Client: How does a nanobody hold on to a patch of beta strands where greasy side chains sit right beside charges of both signs? My target is a beta/gamma crystallin 'Greek key' domain-containing protein from Solitalea koreensis.

Target sequence: MIDNHLPGKYITVYDKCNYSGKQFNLKPGVYGQSQFNSTMYKKVSSIKIPPGFIVKVFTGDDFNGTTAIYTKSVACLDSVFNNNIGSVIIEQVGSRPVGSH

Starting nanobody: DVQLVESGGGLVNPGGSLRLSCAASGRTVSDYAMGWFRQAPGKEREFVVAISARGKTDDAVSLEGRFTISRDNAKNTVYLQINSLRPEDTAVYYCASTVFEYYVGYWRPGAVDYWGQGTLVTVSS

Folding the sequences together gives this model.
Amino acid sequence: MIDNHLPGKYITVYDKCNYSGKQFNLKPGVYGQSQFNSTMYKKVSSIKIPPGFIVKVFTGDDFNGTTAIYTKSVACLDSVFNNNIGSVIIEQVGSRPVGSH
Amino acid sequence: DVQLVESGGGLVNPGGSLRLSCAASGRTVSDYAMGWFRQAPGKEREFVVAISARGKTDDAVSLEGRFTISRDNAKNTVYLQINSLRPEDTAVYYCASTVFEYYVGYWRPGAVDYWGQGTLVTVSS
């Protein structure tokens, strides 16, 4: 069992604004096109970000395209990123991200 | 403002060695992942080597261990030691930093948050 229920150990992405619709939890890690959940690929509209997380999003696959950095929850992504996030990098202070060196 | 300023580039003979410096301001080099990239004429900018905030290093396998990163926290400076220089090492070398403590995705320039202006290394033939 992958333990996506660890308290304070993930961010949550949603396919609708205001933290609604389908949701998926992402632990700290590097999420290129092949690592990004196919249901949420280019479908994210809001992001719940607990304290201590740094989330860098990309419009392109595999860390290309336009980018933004979030350290607080985003109730509705702007028009550049809404339904347009193709890859993401997530770090939590004090935790080693999956896929990092 | 974060600024990264490279120095130490120049013309060197094949087989020689060179040390590049990257002086940082606006952030402490031991708090973030730091690294080096290079860009040869007509090619994409490519990953060379990185050091995490905790001091773990990693280098591009294709460079055969000839490139070593280190840092001097008292001078807030990161170094690139280049050994056994070859003509194909001719490139502009860029210091890089991210907002992350761990090395993540450095082989892709899009993951870099701050770049230096670069320093040219030319290896004569």

Consultant: It has to cover the nonpolar surface while accommodating the charges. The structures here are computed, and so is every effect on binding, with none tested by experiment. Numbering runs sequentially along each chain, without an antibody scheme.

CDR3 makes most of the starting contacts. Binder F100 lies against target I54, K56, I89 and E91, and binder V99 against target I69. The backbone of binder E101 and Y102 hydrogen-bonds to target E91. Target K56 pairs with the backbone of binder G110 and A111 and forms a salt bridge with binder D113.

Client: What does Y103T, in CDR3, do to the starting design?

Consultant: It is expected to hurt. Binder Y103 only grazes target S100 and H101, yet with threonine the model finds no dependable placement for the nanobody. Such faint contacts don't explain the loss. We keep the starting design.

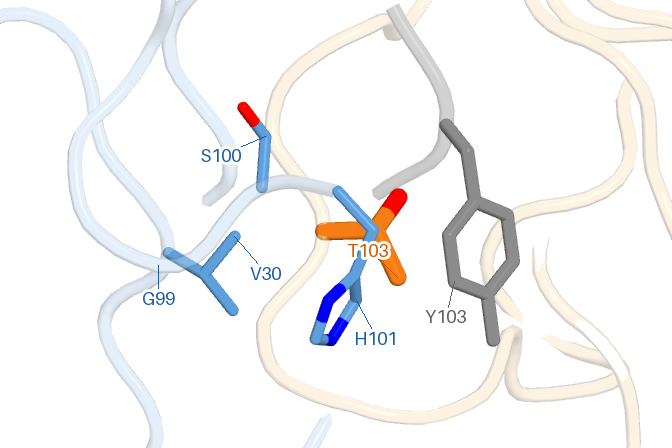
Y103T laid onto the earlier pose near target V30, S100 and H101, with the old side chain gray, the new one orange and target residues blue. Dashes in these pictures mark polar contacts in a single prediction; the description keeps to bonds found in a majority of the models.

Client: How about the CDR3 pair E101V+G110W?

Consultant: Predicted affinity is lower. Binder E101 bonds through its backbone to target E91, despite their like charges, and binder G110 does the same with target K56. The variant has no reliable pose. Tryptophan may be too bulky where the loop runs close to the target, but either swap could be responsible.

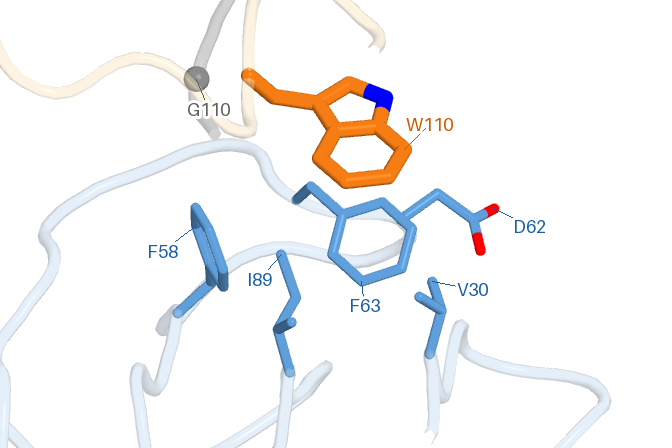
G110W, from the paired swap, with target F58, D62, F63 and I89.

Client: And V104I, in the same loop?

Consultant: By the model, that version is less likely to bind. Binder V104 nestles against target V30, P97 and S100, and isoleucine leaves the docking uncertain. It adds just one carbon, so the fit may be tight in this pose.

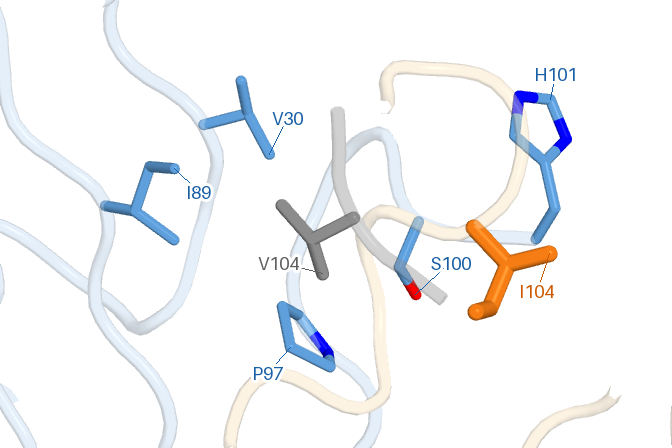
V104I laid onto the earlier pose beside target V30, P97 and S100.

Client: What happens with F100N+Y102I?

Consultant: Together they are expected to hurt. Binder F100 covers the patch around target I54 and I89, while Y102 rests along target E91, S95, R96 and P97. With both CDR3 rings gone, no convincing complex emerges. Lost nonpolar coverage is a plausible cause, though I can't divide the blame.

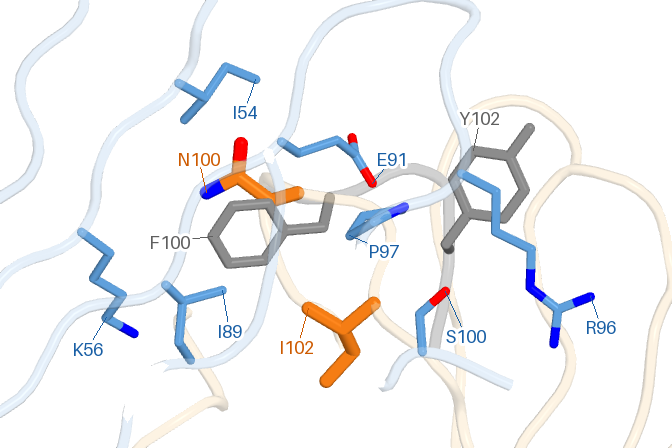
F100N+Y102I laid onto the earlier pose among target I54, K56, I89, E91, R96 and P97.

Client: What about E101R?

Consultant: Predicted affinity is higher. Arginine keeps the backbone hydrogen bond to target E91 and removes the acid that sits close to it. No salt bridge appears, so relief of repulsion is the likelier explanation. The pose also shifts: binder Y103 now leans on target V30 and I89 and bonds through its backbone to E91, while binder V104 leaves V30. E101R is carried forward as the best design so far.

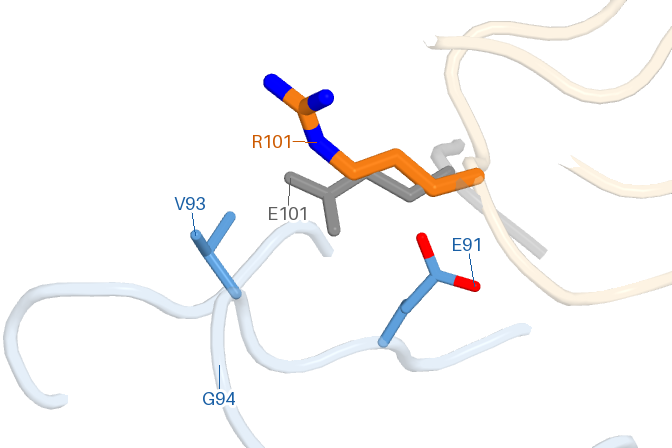
E101R beside target E91, V93 and G94.

Client: With that in place, what does D113Y do?

Consultant: It is expected to hurt badly. Binder D113, near the end of CDR3, makes the salt bridge to target K56. Tyrosine is neutral and much larger, and the model can no longer settle on a pose. Either the missing charge or the bulk could account for that.

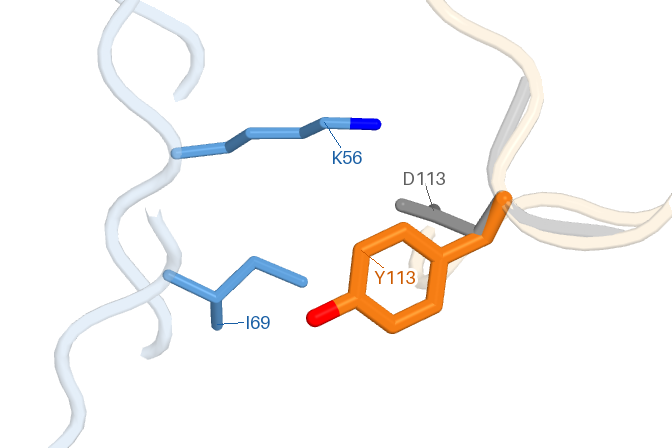
D113Y laid onto the earlier pose near target K56 and I69.

Client: How does R54Y+V99L fare?

Consultant: That nanobody is far less likely to bind, by the model. Binder R54, in CDR2, has no consistent target contact, whereas V99, in CDR3, sits against target I69. The variant lacks a trustworthy pose. I suspect leucine's different shape disturbs that fit, but an indirect effect of R54Y remains possible.

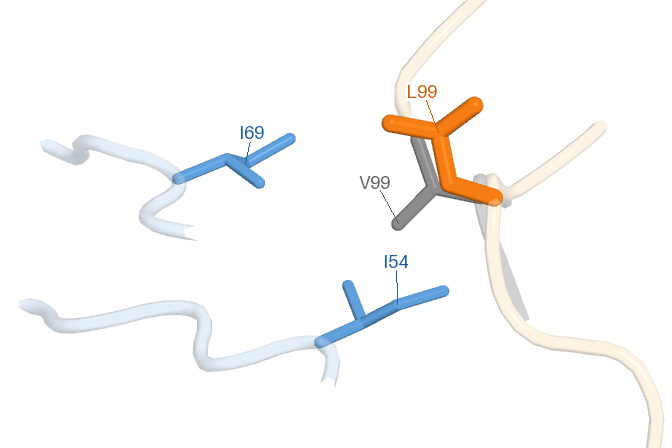
V99L, from the paired swap, with target I54 and I69.

Client: And D113Q?

Consultant: Predicted affinity is much lower. Glutamine can hydrogen-bond but cannot form a salt bridge with target K56, and again the docking is unresolved. Since a modest polar side chain fares as poorly as tyrosine, the lost negative charge looks like the common cause. D113 stays.

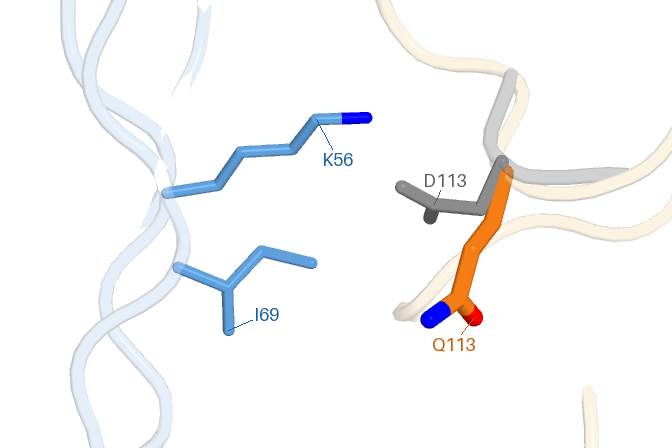
D113Q laid onto the earlier pose near target K56 and I69.

Client: What does Y103T do on the design that carries R101?

Consultant: Here it is expected to help. The tyrosine's packing against target V30 and I89 goes, but threonine keeps the backbone bond to target E91 and adds a hydrogen bond from its side chain. Binder Y106 now meets target I89 and binder A111 meets target F58, while binder G110 loses its backbone bond to target K56.

The same swap is unfavorable in the starting design, so the shift that comes with R101 probably puts this position where a short hydroxyl side chain is useful. E101R+Y103T becomes the best design so far.

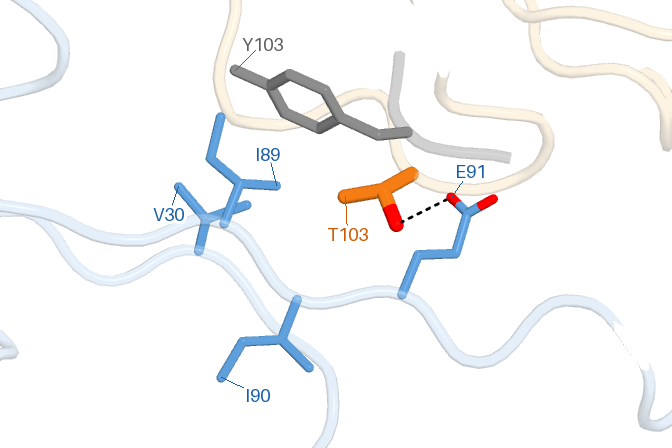
Y103T with target V30, I89, I90 and E91.

Client: What about F100Y?

Consultant: Predicted affinity drops sharply. Binder F100 fits among target I54, I89, K56 and E91, and tyrosine yields no secure pose. The only addition is a hydroxyl, which may lack room or be buried without a partner.

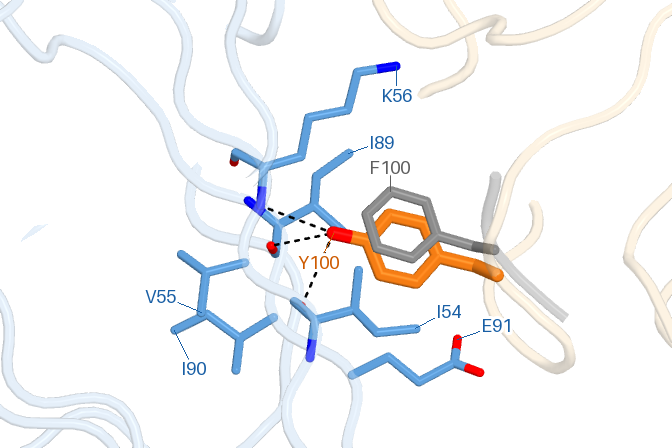
F100Y among target I54, K56, I89 and E91.

Client: And G105N, further along CDR3?

Consultant: Predicted affinity is about the same. Binder G105 has no lasting contact, asparagine merely brushes target V30, and binder A111 loses its contact with target F58. The position seems to tolerate a side chain without profiting from it, so glycine stays.

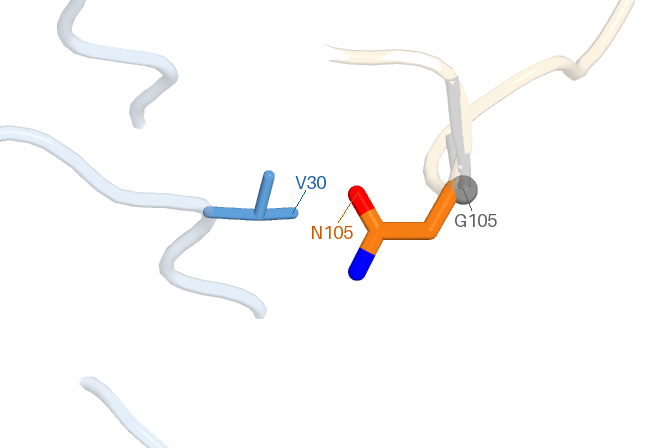
G105N near target V30, with the old binder laid onto the new pose.

Client: What does G110I do?

Consultant: The model makes binding much less likely. Binder G110 now lightly touches target F58, F63 and T67, and isoleucine leaves no credible pose. Those neighbors are largely nonpolar, but a bulky, branched side chain may crowd them or strain the loop.

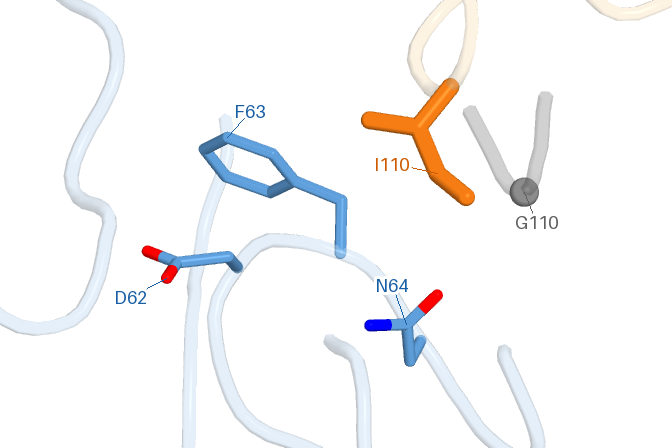
G110I beside target D62, F63 and N64.

Client: How about F100H?

Consultant: It is expected to hurt a great deal. Histidine keeps a ring but is smaller and more polar, and the fit against target I54, K56, I89 and E91 gives way to an uncertain pose. Taken with tyrosine, and with asparagine in the earlier pair, it suggests that this patch prefers a wholly nonpolar ring.

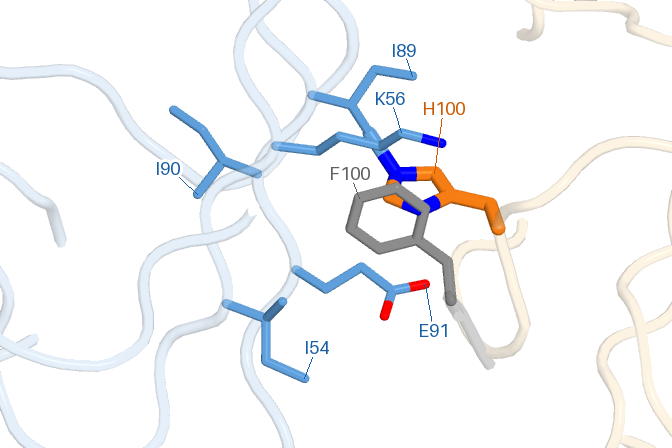
F100H among target I54, K56, I89 and E91.

Client: What comes of R108K+G110A, both in CDR3?

Consultant: This version is more likely to bind, by the model. Binder R108 only skims target D62 and F63, whereas lysine hydrogen-bonds to the backbone of D62 and lies against F63. Alanine turns glycine's glancing contacts into packing against target F58 and N64, and binder Y106 also gains contact with F63.

A methyl group may fill a space too small for isoleucine or tryptophan, but neither swap is tested alone, so the credit is shared. Both join the best design so far.

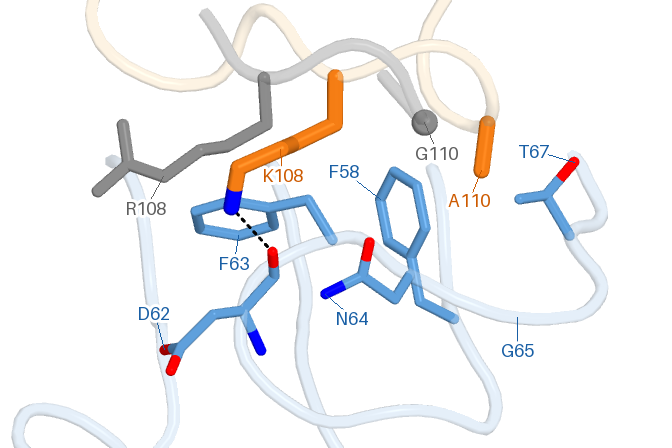
R108K+G110A with target F58, D62, F63 and N64.

Client: What about K56S, at the nanobody's own K56 in CDR2?

Consultant: It is expected to make little difference. Neither lysine nor serine keeps up any contact with the target, which probably explains it. The lysine stays.

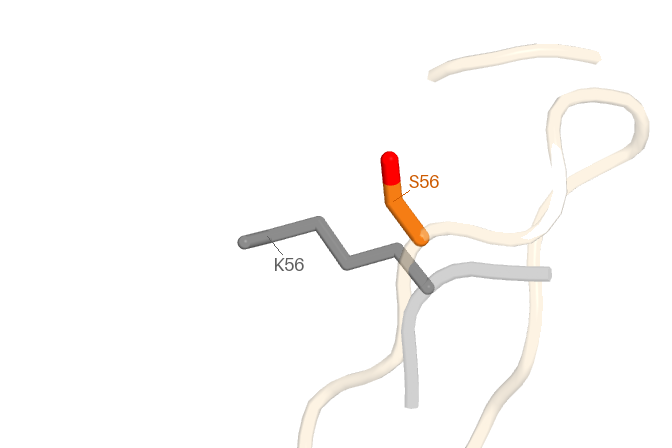
K56S on the binder, with no target residue close enough to be drawn.

Client: And D31N, in CDR1?

Consultant: Predicted affinity is essentially unchanged. Binder position 31 has no persistent target contact in either form, so its charge appears to matter little. This swap isn't kept.

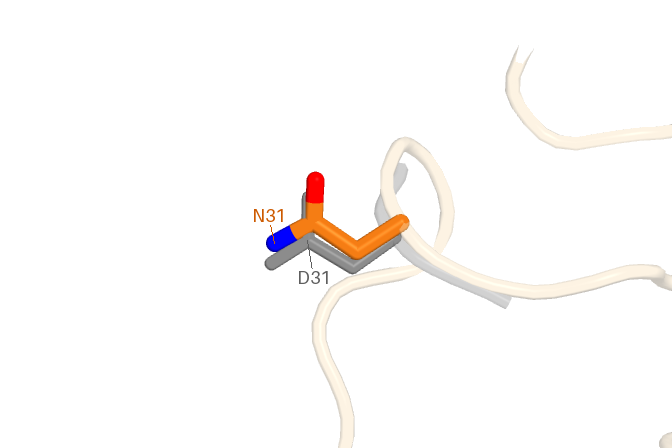
D31N on the binder, with no target residue close enough to be drawn.

Client: What does Y102D do?

Consultant: Predicted affinity is lower. Binder Y102 bonds through its backbone to target E91 and also rests against it. Aspartate keeps the bond but loses the packing and brings a like charge close. Both changes probably count, and the repulsion mirrors what E101R removes. Y102 stays.

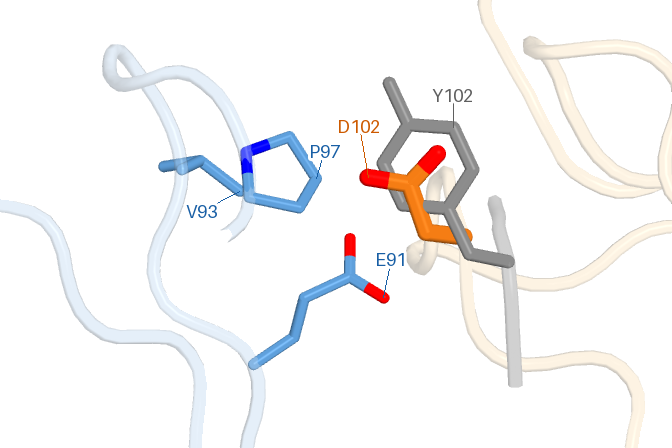
Y102D near target E91, V93 and P97.

Client: Which design comes out best overall?

Consultant: The one with E101R+Y103T+R108K+G110A, all in CDR3. Its predicted affinity is far higher than the starting design's, though confidence in the modeled interface is only moderate.

Final nanobody: DVQLVESGGGLVNPGGSLRLSCAASGRTVSDYAMGWFRQAPGKEREFVVAISARGKTDDAVSLEGRFTISRDNAKNTVYLQINSLRPEDTAVYYCASTVFRYTVGYWKPAAVDYWGQGTLVTVSS

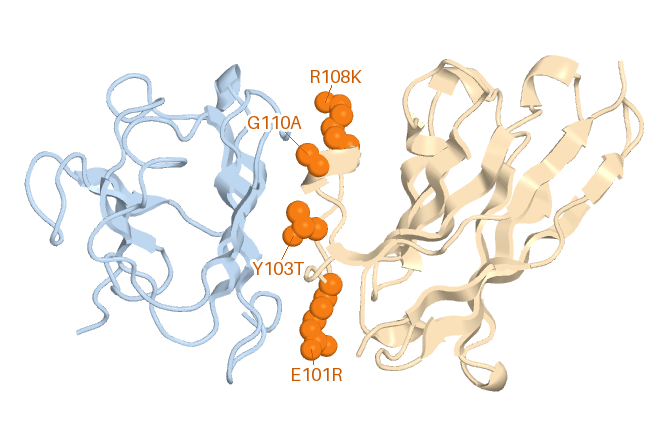
The whole final complex, with the target pale blue, the binder pale orange and the side chains that differ from the start as orange spheres.

Client: So what does this target want from a binder?

Consultant: The predictions favor phenylalanine at binder position 100, over target I54 and I89, and aspartate at 113, opposite target K56. Binder residues 101 to 103 hold target E91 through their backbone. They do best with arginine at 101, tyrosine at 102 and, once that arginine is present, threonine at 103.

Around target F58, D62 and F63, the favored combination is binder K108 with a small A110, supported by Y106 and A111. Binder V99 is worth keeping against target I69, though its only replacement comes in a pair.

The predictions argue against acids beside target E91, polar rings at binder 100, neutral side chains at 113 and bulk at 110. They also favor judging each swap in its current setting, since a shift in pose can reverse its effect.